Scientist: The target is a DUF4280 domain-containing protein from Bacillales, possibly one domain of a longer chain.
Target sequence: MMLALLQVLAMGLFSPEYSYVVRGATLKCSQGTDPGILNLPWCHGVYSLDKPVMNVADHVPGVNIGCFGFCKAAGGDVCVPQTFSKWTDGKHDVLIDNEHALLSRSQLVCNRSGIITIEKDGQD
Starting binder, a 64-residue minibinder: QKYDIDVLTDKKNPKIQKIAKKLYKFLKKIYDKYSPKTLAKIIRKILKKLNLKNKDIPVLFKEV

Predicted starting complex, target first:
């Protein structure tokens, strides 16, 4: 009970910092040789200042998610992203086009074993 | 194009929360008088004077 109370207080006081993610964010894949850029050809109609905000559904290979160079898990073959699930850990109470807003803490699983993370949120 | 504005912050710092409320009130007075690019410039200047970044007090423009 006292440990659980301390954990709740610590979460409230020391919750990890996160930010909203916009088009042009820099991505990293744990199995990739190169960084990626988060793309959004059709904006959702929500902007952080003048930059379009992403949501957790923005995981589509060849549309939102591009190549990370070569893939270590594929024996050094060219990266072909297999990102068929949504980003995790979006903003649950902020909906953009009926999907949770994408956050800098969010992660995306590639079926080739890569974990895609957000290196820079794009907001400068 | 018409926009609505939200000022969102999840930081629990009371100083940040007070700034967010004041910023919201100010922006609601002027948001329909300026372009989104001009508003973005104004907001960046305000936040810079307060030693804050955009991510500390996210200002979202929503198309209506």
């Amino acid at each position: 009970m006292m440990l659980a109370l301390l954990q709740v207080l610590a979460m409230g006081l020391f919750s990890p910092e996160y930010s909203y993610v916009v088009r042009g964010a820099t991505l990293k894949c744990s199995q990739g040789t190169d960084p990626g850029i988060l793309n959004l050809p059709w904006c959702h109609g929500v902007y952080s200042l003048d930059k379009p905000v992403m949501n957790v559904a923005d995981h589509v290979p060849g549309v939102n998610i591009g190549c990370f160079g070569f893939c270590k898990a594929a024996g050094g073959d060219v990266c072909v992203p297999q990102t068929f699930s949504k980003w995790t850990d979006g903003k649950h109470d902020v909906l953009i086009d009926n999907e949770h807003a994408l956050l800098s803490r969010s992660q995306l699983v590639c079926n080739r074993s890569g974990i895609i993370t957000i290196e820079k949120d794009g907001q400068d | 194009q018409k926009y609505d504005i939200d000022v969102l912050t999840d930081k629990k710092n009371p100083k940040i929360q007070k700034i967010a409320k004041k910023l919201y009130k100010f922006l609601k007075k002027i948001y329909d008088k300026y372009s989104p690019k001009t508003l973005a410039k104004i907001i960046r200047k305000i936040l810079k004077k307060l030693n804050l970044k955009n991510k500390d007090i996210p200002v979202l423009f929503k198309e209506v």
The structures and the verdicts here are both computed, so each one is a model's expectation and not a laboratory measurement. The first mutation is Leu8Lys, in the binder's first strand. What does Leu8 touch, and what happens?

Colleague: In the template, binder Leu8 rests against target Val94, a contact between two nonpolar side chains. Leu8Lys is expected to hurt badly, so the template stays as it is. The model can't place this mutant with confidence, which leaves no new contacts to read. A likely reason is that lysine brings a positive charge to a spot where a greasy side chain met a greasy neighbor.

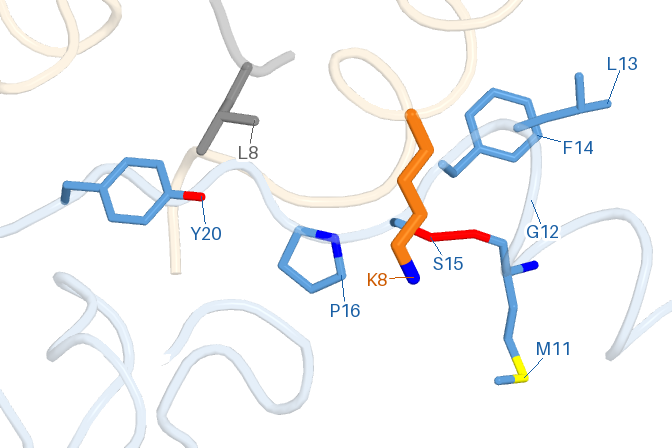
Close-up of Leu8Lys, with the old side chain in gray, the new one in orange and target residues in blue, among them Leu13, Phe14 and Tyr20. The close-ups each come from a single predicted structure, whose polar contacts are dashed; the text goes by what most predictions agree on, which may be fewer bonds.

Scientist: Next is Phe61Gln, in the binder's second strand. What is Phe61 doing there?

Colleague: Two things. Its backbone hydrogen-bonds with the backbone of target Tyr47, strand to strand, and its aromatic side chain covers target Leu49. Phe61Gln is expected to hurt a great deal, and the template is unchanged. Again the predicted pose is too uncertain to give contacts. Glutamine can still offer a backbone, so the probable loss is the nonpolar side chain over Leu49.

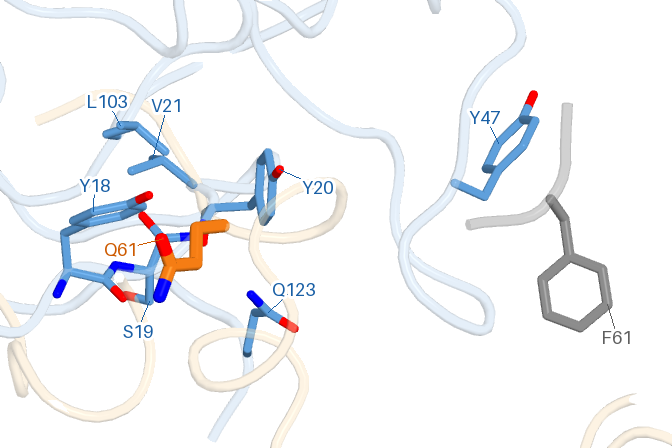
Close-up of Phe61Gln, with target residues including Tyr20, Tyr47 and Leu103.

Scientist: What about Asp10Gln, in the loop after the first strand?

Colleague: Asp10 of the binder hydrogen-bonds to target Tyr18, lies against that same tyrosine, and forms a salt bridge with target Lys91. Asp10Gln is expected to hurt severely, so Asp10 stays. No reliable interface is predicted for the mutant. Glutamine is polar but uncharged, so it can't keep the salt bridge with Lys91, and that is the simplest explanation.

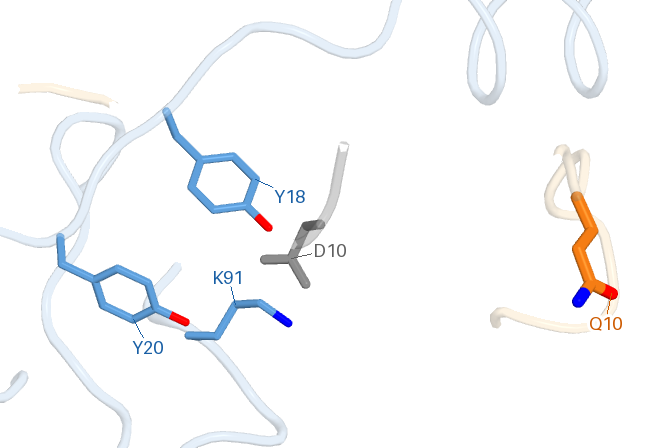
Close-up of Asp10Gln, with target residues Tyr18, Tyr20 and Lys91.

Scientist: Now a pair, Leu8Glu/Asp10Gln. Position 8 gets a negative charge this time, not a positive one.

Colleague: The old contacts are the ones already described: Leu8 on Val94, and Asp10 with Tyr18 and Lys91. The double mutant is expected to hurt badly, and the template holds. The model finds no dependable placement for it. Asp10Gln alone already has a large predicted cost, so this pair can't show how much Leu8Glu adds. The result does fit the idea that a charge suits position 8 poorly.

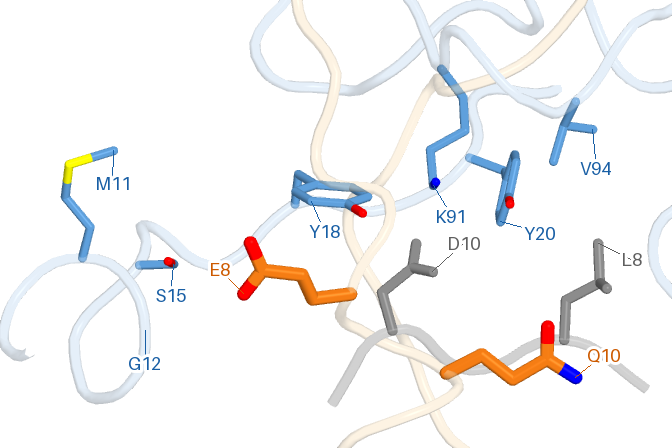
Close-up of Leu8Glu/Asp10Gln, with target residues including Tyr18, Lys91 and Val94.

Scientist: Lys11Gln/Glu63Asn touches two separate places, the loop and the end of the second strand. What do those residues hold?

Colleague: Lys11 makes a salt bridge with target Glu17. Glu63 pairs backbone to backbone with target Gly45, packs against Gly45 and Tyr47, and also hydrogen-bonds to Tyr47. Together the mutations are expected to hurt greatly, and neither is kept. With no trustworthy pose, the new contacts are unknown. Both swaps remove a charge, and losing the Lys11 salt bridge may matter, but the pair doesn't say which mutation does the damage.

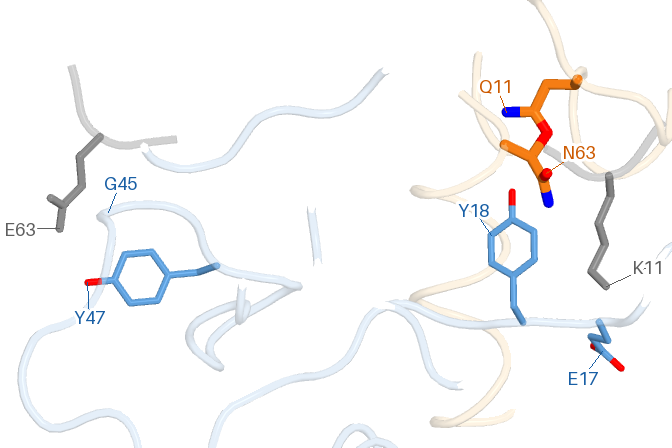
Close-up of Lys11Gln/Glu63Asn, with target residues Glu17, Tyr18, Gly45 and Tyr47.

Scientist: Ile43Leu looks gentle: one nonpolar side chain for another of the same size, in the second helix.

Colleague: Ile43 sits against target Leu49. The mutation is expected to hurt, though less drastically than the ones before it, and the template keeps isoleucine. This mutant does get a readable pose, and Leu43 still packs on Leu49. What disappears is nearby: the backbone hydrogen bond between binder Val59 and target Leu49. The difference in side-chain shape may disturb the fit, but the contacts don't settle why.

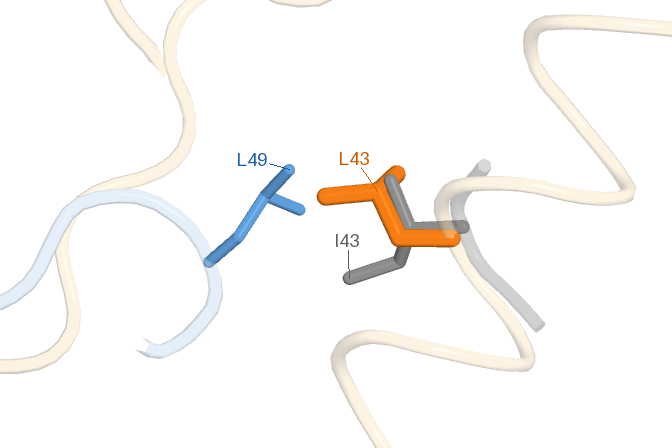
Close-up of Ile43Leu, with target residue Leu49.

Scientist: Back to position 61, with Phe61Met. Methionine is nonpolar but not aromatic.

Colleague: Phe61 has the same two roles as before, backbone pairing with Tyr47 and side-chain cover on Leu49. Phe61Met is expected to make little difference either way, so the template keeps phenylalanine. Met61 preserves both contacts, although binder Leu8 no longer reaches target Val94. Set beside Phe61Gln, this suggests that position 61 needs a sizeable nonpolar side chain more than it needs an aromatic ring.

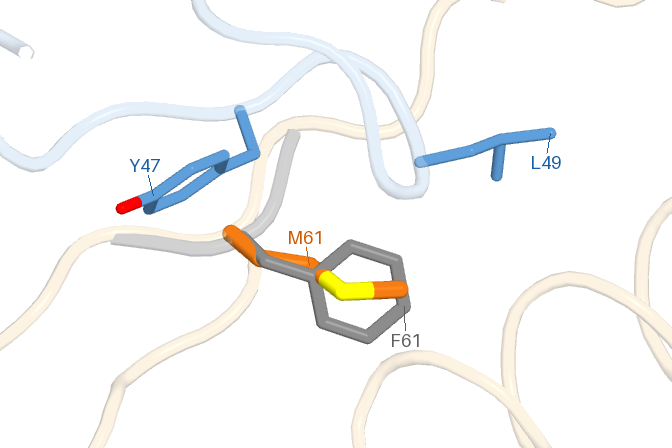
Close-up of Phe61Met, with target residues Tyr47 and Leu49.

Scientist: Asn54Ser/Pro58Gln comes next, one mutation in the loop before the second strand and one in the strand itself.

Colleague: Asn54 packs on target Leu49, and Pro58 packs on target Tyr20. The pair is expected to help, so both mutations go into the template. Gln58 still lies against Tyr20 and now hydrogen-bonds to target Ser48 and Gln123. Ser54 makes only slight contact with Ser19, Asp121 and Gln123. Val59 gains packing on Leu49. There are costs too: Leu8 loses its packing on Val94, Asp10 keeps its hydrogen bond and salt bridge but not its packing on Tyr18, and Arg44 now sits near target Lys51, which has the same charge. The new hydrogen bonds from Gln58 are a plausible source of the gain, since proline's side chain can't make them, but the two mutations were never separated.

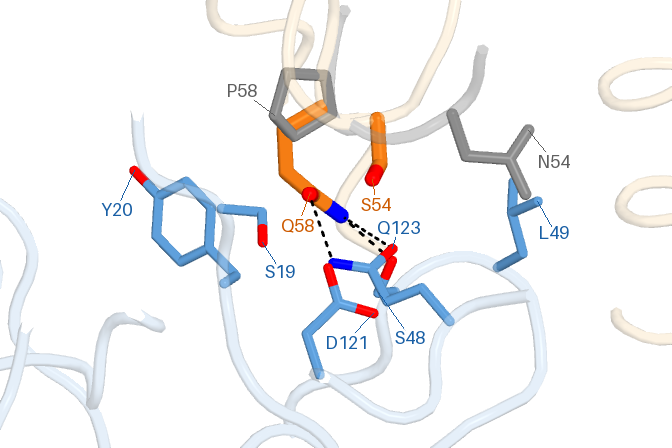
Close-up of Asn54Ser/Pro58Gln, with target residues including Tyr20, Ser48 and Gln123.

Scientist: With Ser54 and Gln58 in place, Pro36Leu is proposed, in the second helix.

Colleague: Pro36 has only a glancing contact with target Asp50. Pro36Leu is expected to help, and it joins the template. Leu36 packs on both Tyr47 and Asp50 of the target. The larger nonpolar side chain probably covers more of the surface, the face of Tyr47 in particular.

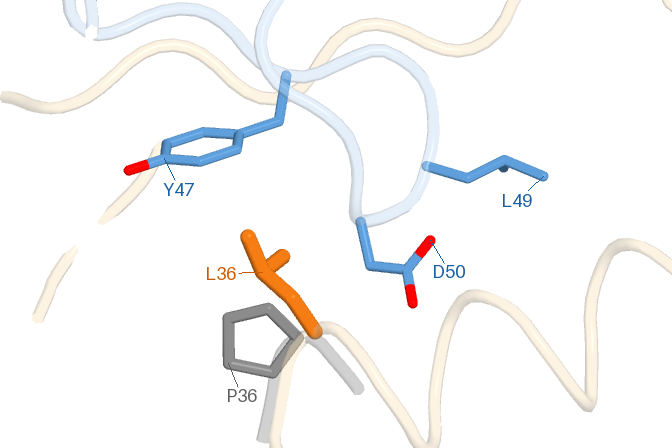
Close-up of Pro36Leu, with target residues Tyr47, Leu49 and Asp50.

Scientist: Leu8Glu/Asp10Gln returns on this updated template. Does the new background change the answer?

Colleague: The starting point is a little different. Leu8 now only grazes target Tyr20 and Val94, while Asp10 still hydrogen-bonds to Tyr18 and bridges to Lys91. Even so, the pair is expected to hurt badly, and the template stays put. The model has no firm pose to offer. The loss of the charge facing Lys91 remains a reasonable explanation, with the share due to Leu8Glu still unknown.

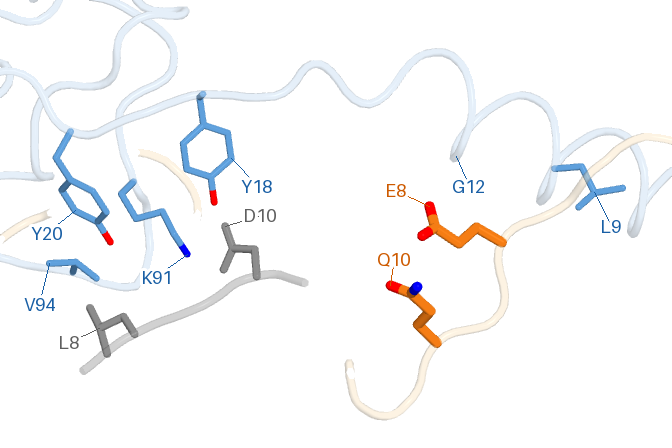
Close-up of Leu8Glu/Asp10Gln on the updated template, with target residues including Tyr18, Lys91 and Val94.

Scientist: Asp4Asn/Leu8Glu leaves Asp10 alone. What do positions 4 and 8 contribute?

Colleague: Asp4, in the first strand, has no steady contact with the target, and Leu8 has just its light touch on Tyr20 and Val94. The double mutant is expected to hurt severely, so neither mutation is carried forward. Its interface can't be predicted with any confidence. Here the damage appears with Asp10 intact. A charge at position 8 is the likelier culprit, given Leu8Lys, but Asp4Asn isn't tested alone.

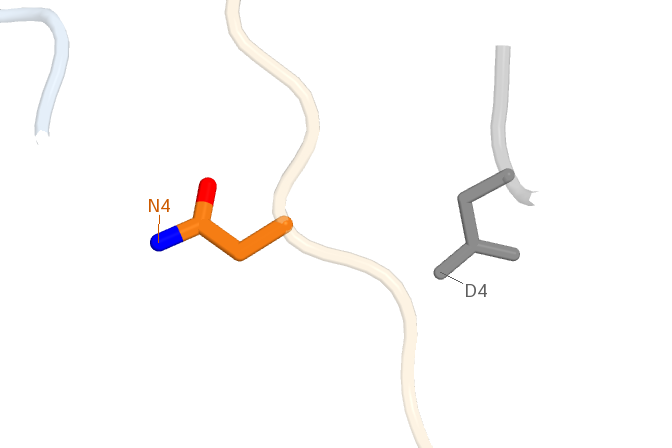
Close-up of Asp4Asn, where no target residue is close enough to be drawn.

Scientist: Then Asp10Gln by itself, on the current template?

Colleague: Asp10 holds its hydrogen bond to Tyr18 and its salt bridge with Lys91. The single mutation is expected to hurt a great deal, just as it is in the starting design, and aspartate stays. No settled pose emerges. The improvements elsewhere don't make up for this change, which again fits a need for negative charge opposite Lys91.

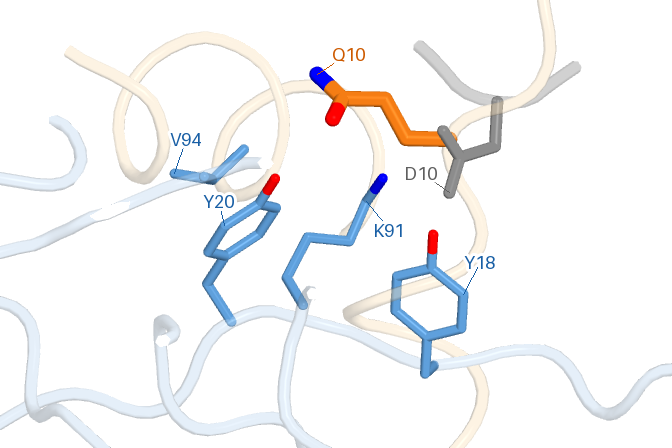
Close-up of Asp10Gln on the updated template, with target residues Tyr18, Tyr20, Lys91 and Val94.

Scientist: Asp10Ala/Leu36Tyr tries a small nonpolar residue at 10 and an aromatic one at 36.

Colleague: Asp10 has the contacts just named, and Leu36 packs on Tyr47 and Asp50. The pair is expected to hurt badly, and the template keeps both residues. The prediction is too unsure to show where either new side chain goes. Alanine has neither the charge nor the polar group of aspartate, so a loss at position 10 is likely. Whether tyrosine is tolerated at 36 stays open.

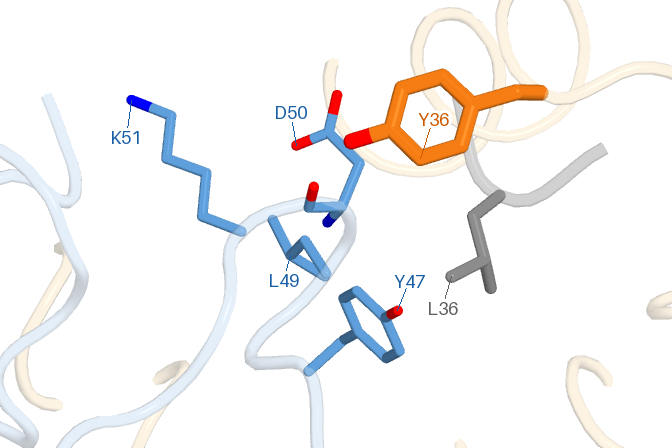
Close-up of Leu36Tyr, with target residues Tyr47, Leu49, Asp50 and Lys51.

Scientist: Val59Ala/Phe61Asn changes two residues of the second strand at once. What do they cover?

Colleague: Both lie over target Leu49. Val59 pairs with it through the backbone and packs on it, while Phe61 pairs with Tyr47 and packs on Leu49. The double mutant is expected to hurt severely, so Val59 and Phe61 remain. No confident arrangement is predicted. The pair trades nonpolar bulk for a smaller side chain and a polar one, which probably uncovers Leu49. Phe61Asn echoes Phe61Gln, but the effect of Val59Ala isn't isolated.

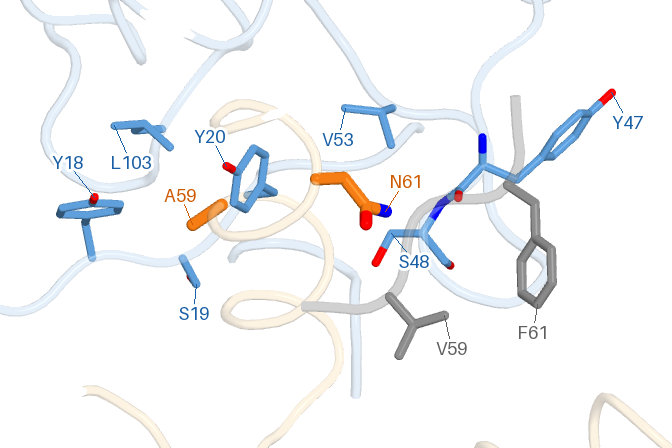
Close-up of Val59Ala/Phe61Asn, with target residues including Tyr20, Tyr47 and Val53.

Scientist: Asp10Gln/Lys45Arg pairs the loop change with one in the second helix.

Colleague: Lys45 has no steady contact with the target, and its replacement keeps the positive charge. Asp10 has its usual two partners, Tyr18 and Lys91. The pair is expected to hurt badly, and the template is unchanged. The model gives no pose firm enough to interpret. Asp10Gln alone is enough to account for a loss of this size, so Lys45Arg can't be judged.

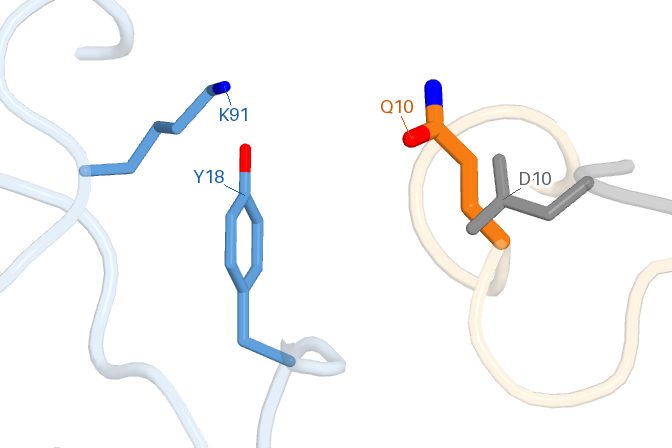
Close-up of Asp10Gln, with target residues Tyr18 and Lys91.

Scientist: And Asp10Gln/Asn13Asp, which removes a negative charge at 10 and adds one three residues along?

Colleague: Asn13, in the same loop, has no steady target contact, while Asp10 still holds Tyr18 and Lys91. This pair is also expected to hurt greatly, and neither mutation is adopted. Its binding pose is left unresolved. A negative charge at 13 doesn't appear to stand in for the one lost at 10, perhaps because it isn't in the right place to meet Lys91.

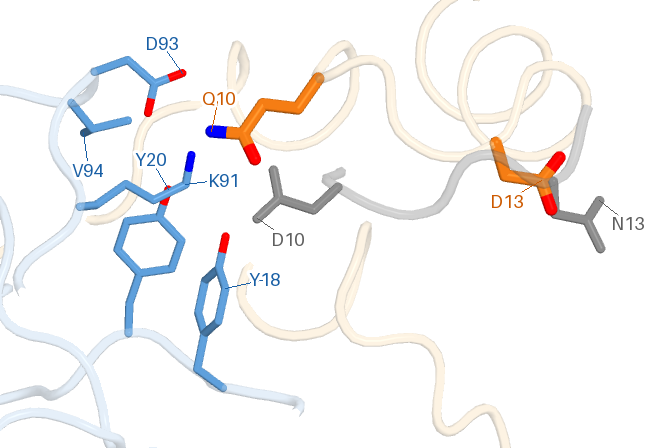
Close-up of Asp10Gln/Asn13Asp, with target residues including Tyr18, Lys91 and Asp93.

Scientist: So which design comes out on top?

Colleague: The template carrying Pro36Leu, Asn54Ser and Pro58Gln. It is predicted to be far better than the starting design, with a confident modelled interface, though whether it really binds is unknown.
Final sequence: QKYDIDVLTDKKNPKIQKIAKKLYKFLKKIYDKYSLKTLAKIIRKILKKLNLKSKDIQVLFKEV

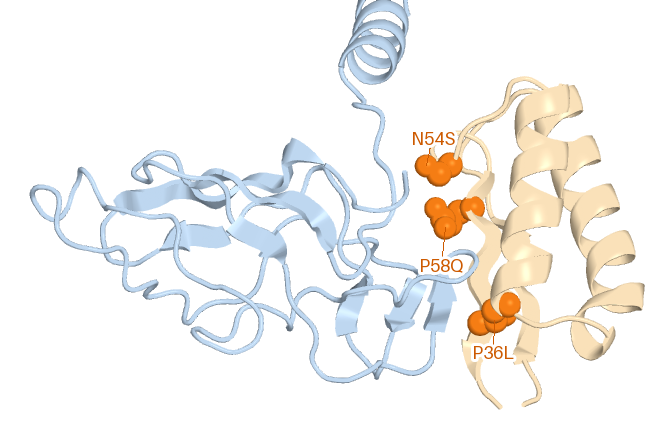
The whole final complex, with the target in pale blue, the binder in pale orange and the side chains that differ from the start as orange spheres.

Scientist: What does this target seem to want from a binder?

Colleague: The predictions favor a binder strand that pairs with the target's 45 to 49 stretch, with nonpolar side chains over Leu49. Position 61 should be large and nonpolar: phenylalanine and methionine do about equally well, while glutamine is costly. Ile43 also belongs to this patch, and even leucine is predicted to be worse there. Val59 probably helps too, but it is tested only alongside Phe61.

In the loop, position 10 calls for aspartate, which faces Tyr18 and Lys91. Glutamine alone fails in both backgrounds, and alanine does poorly in a pair. Lys11, opposite Glu17, and Glu63, beside Gly45 and Tyr47, look worth keeping, though they are only changed together.

At position 36, leucine is favored over proline for its cover on Tyr47 and Asp50. At position 58, glutamine looks useful for reaching Ser48 and Gln123 while staying on Tyr20, with the caveat that it arrives with Asn54Ser.

What to avoid is a charge at position 8, clearly so for lysine and probably for glutamate. Leu8's own contact with Val94 seems less critical, since it fades in the better designs. Avoid, too, removing the negative charge at position 10 or putting a polar side chain at 61.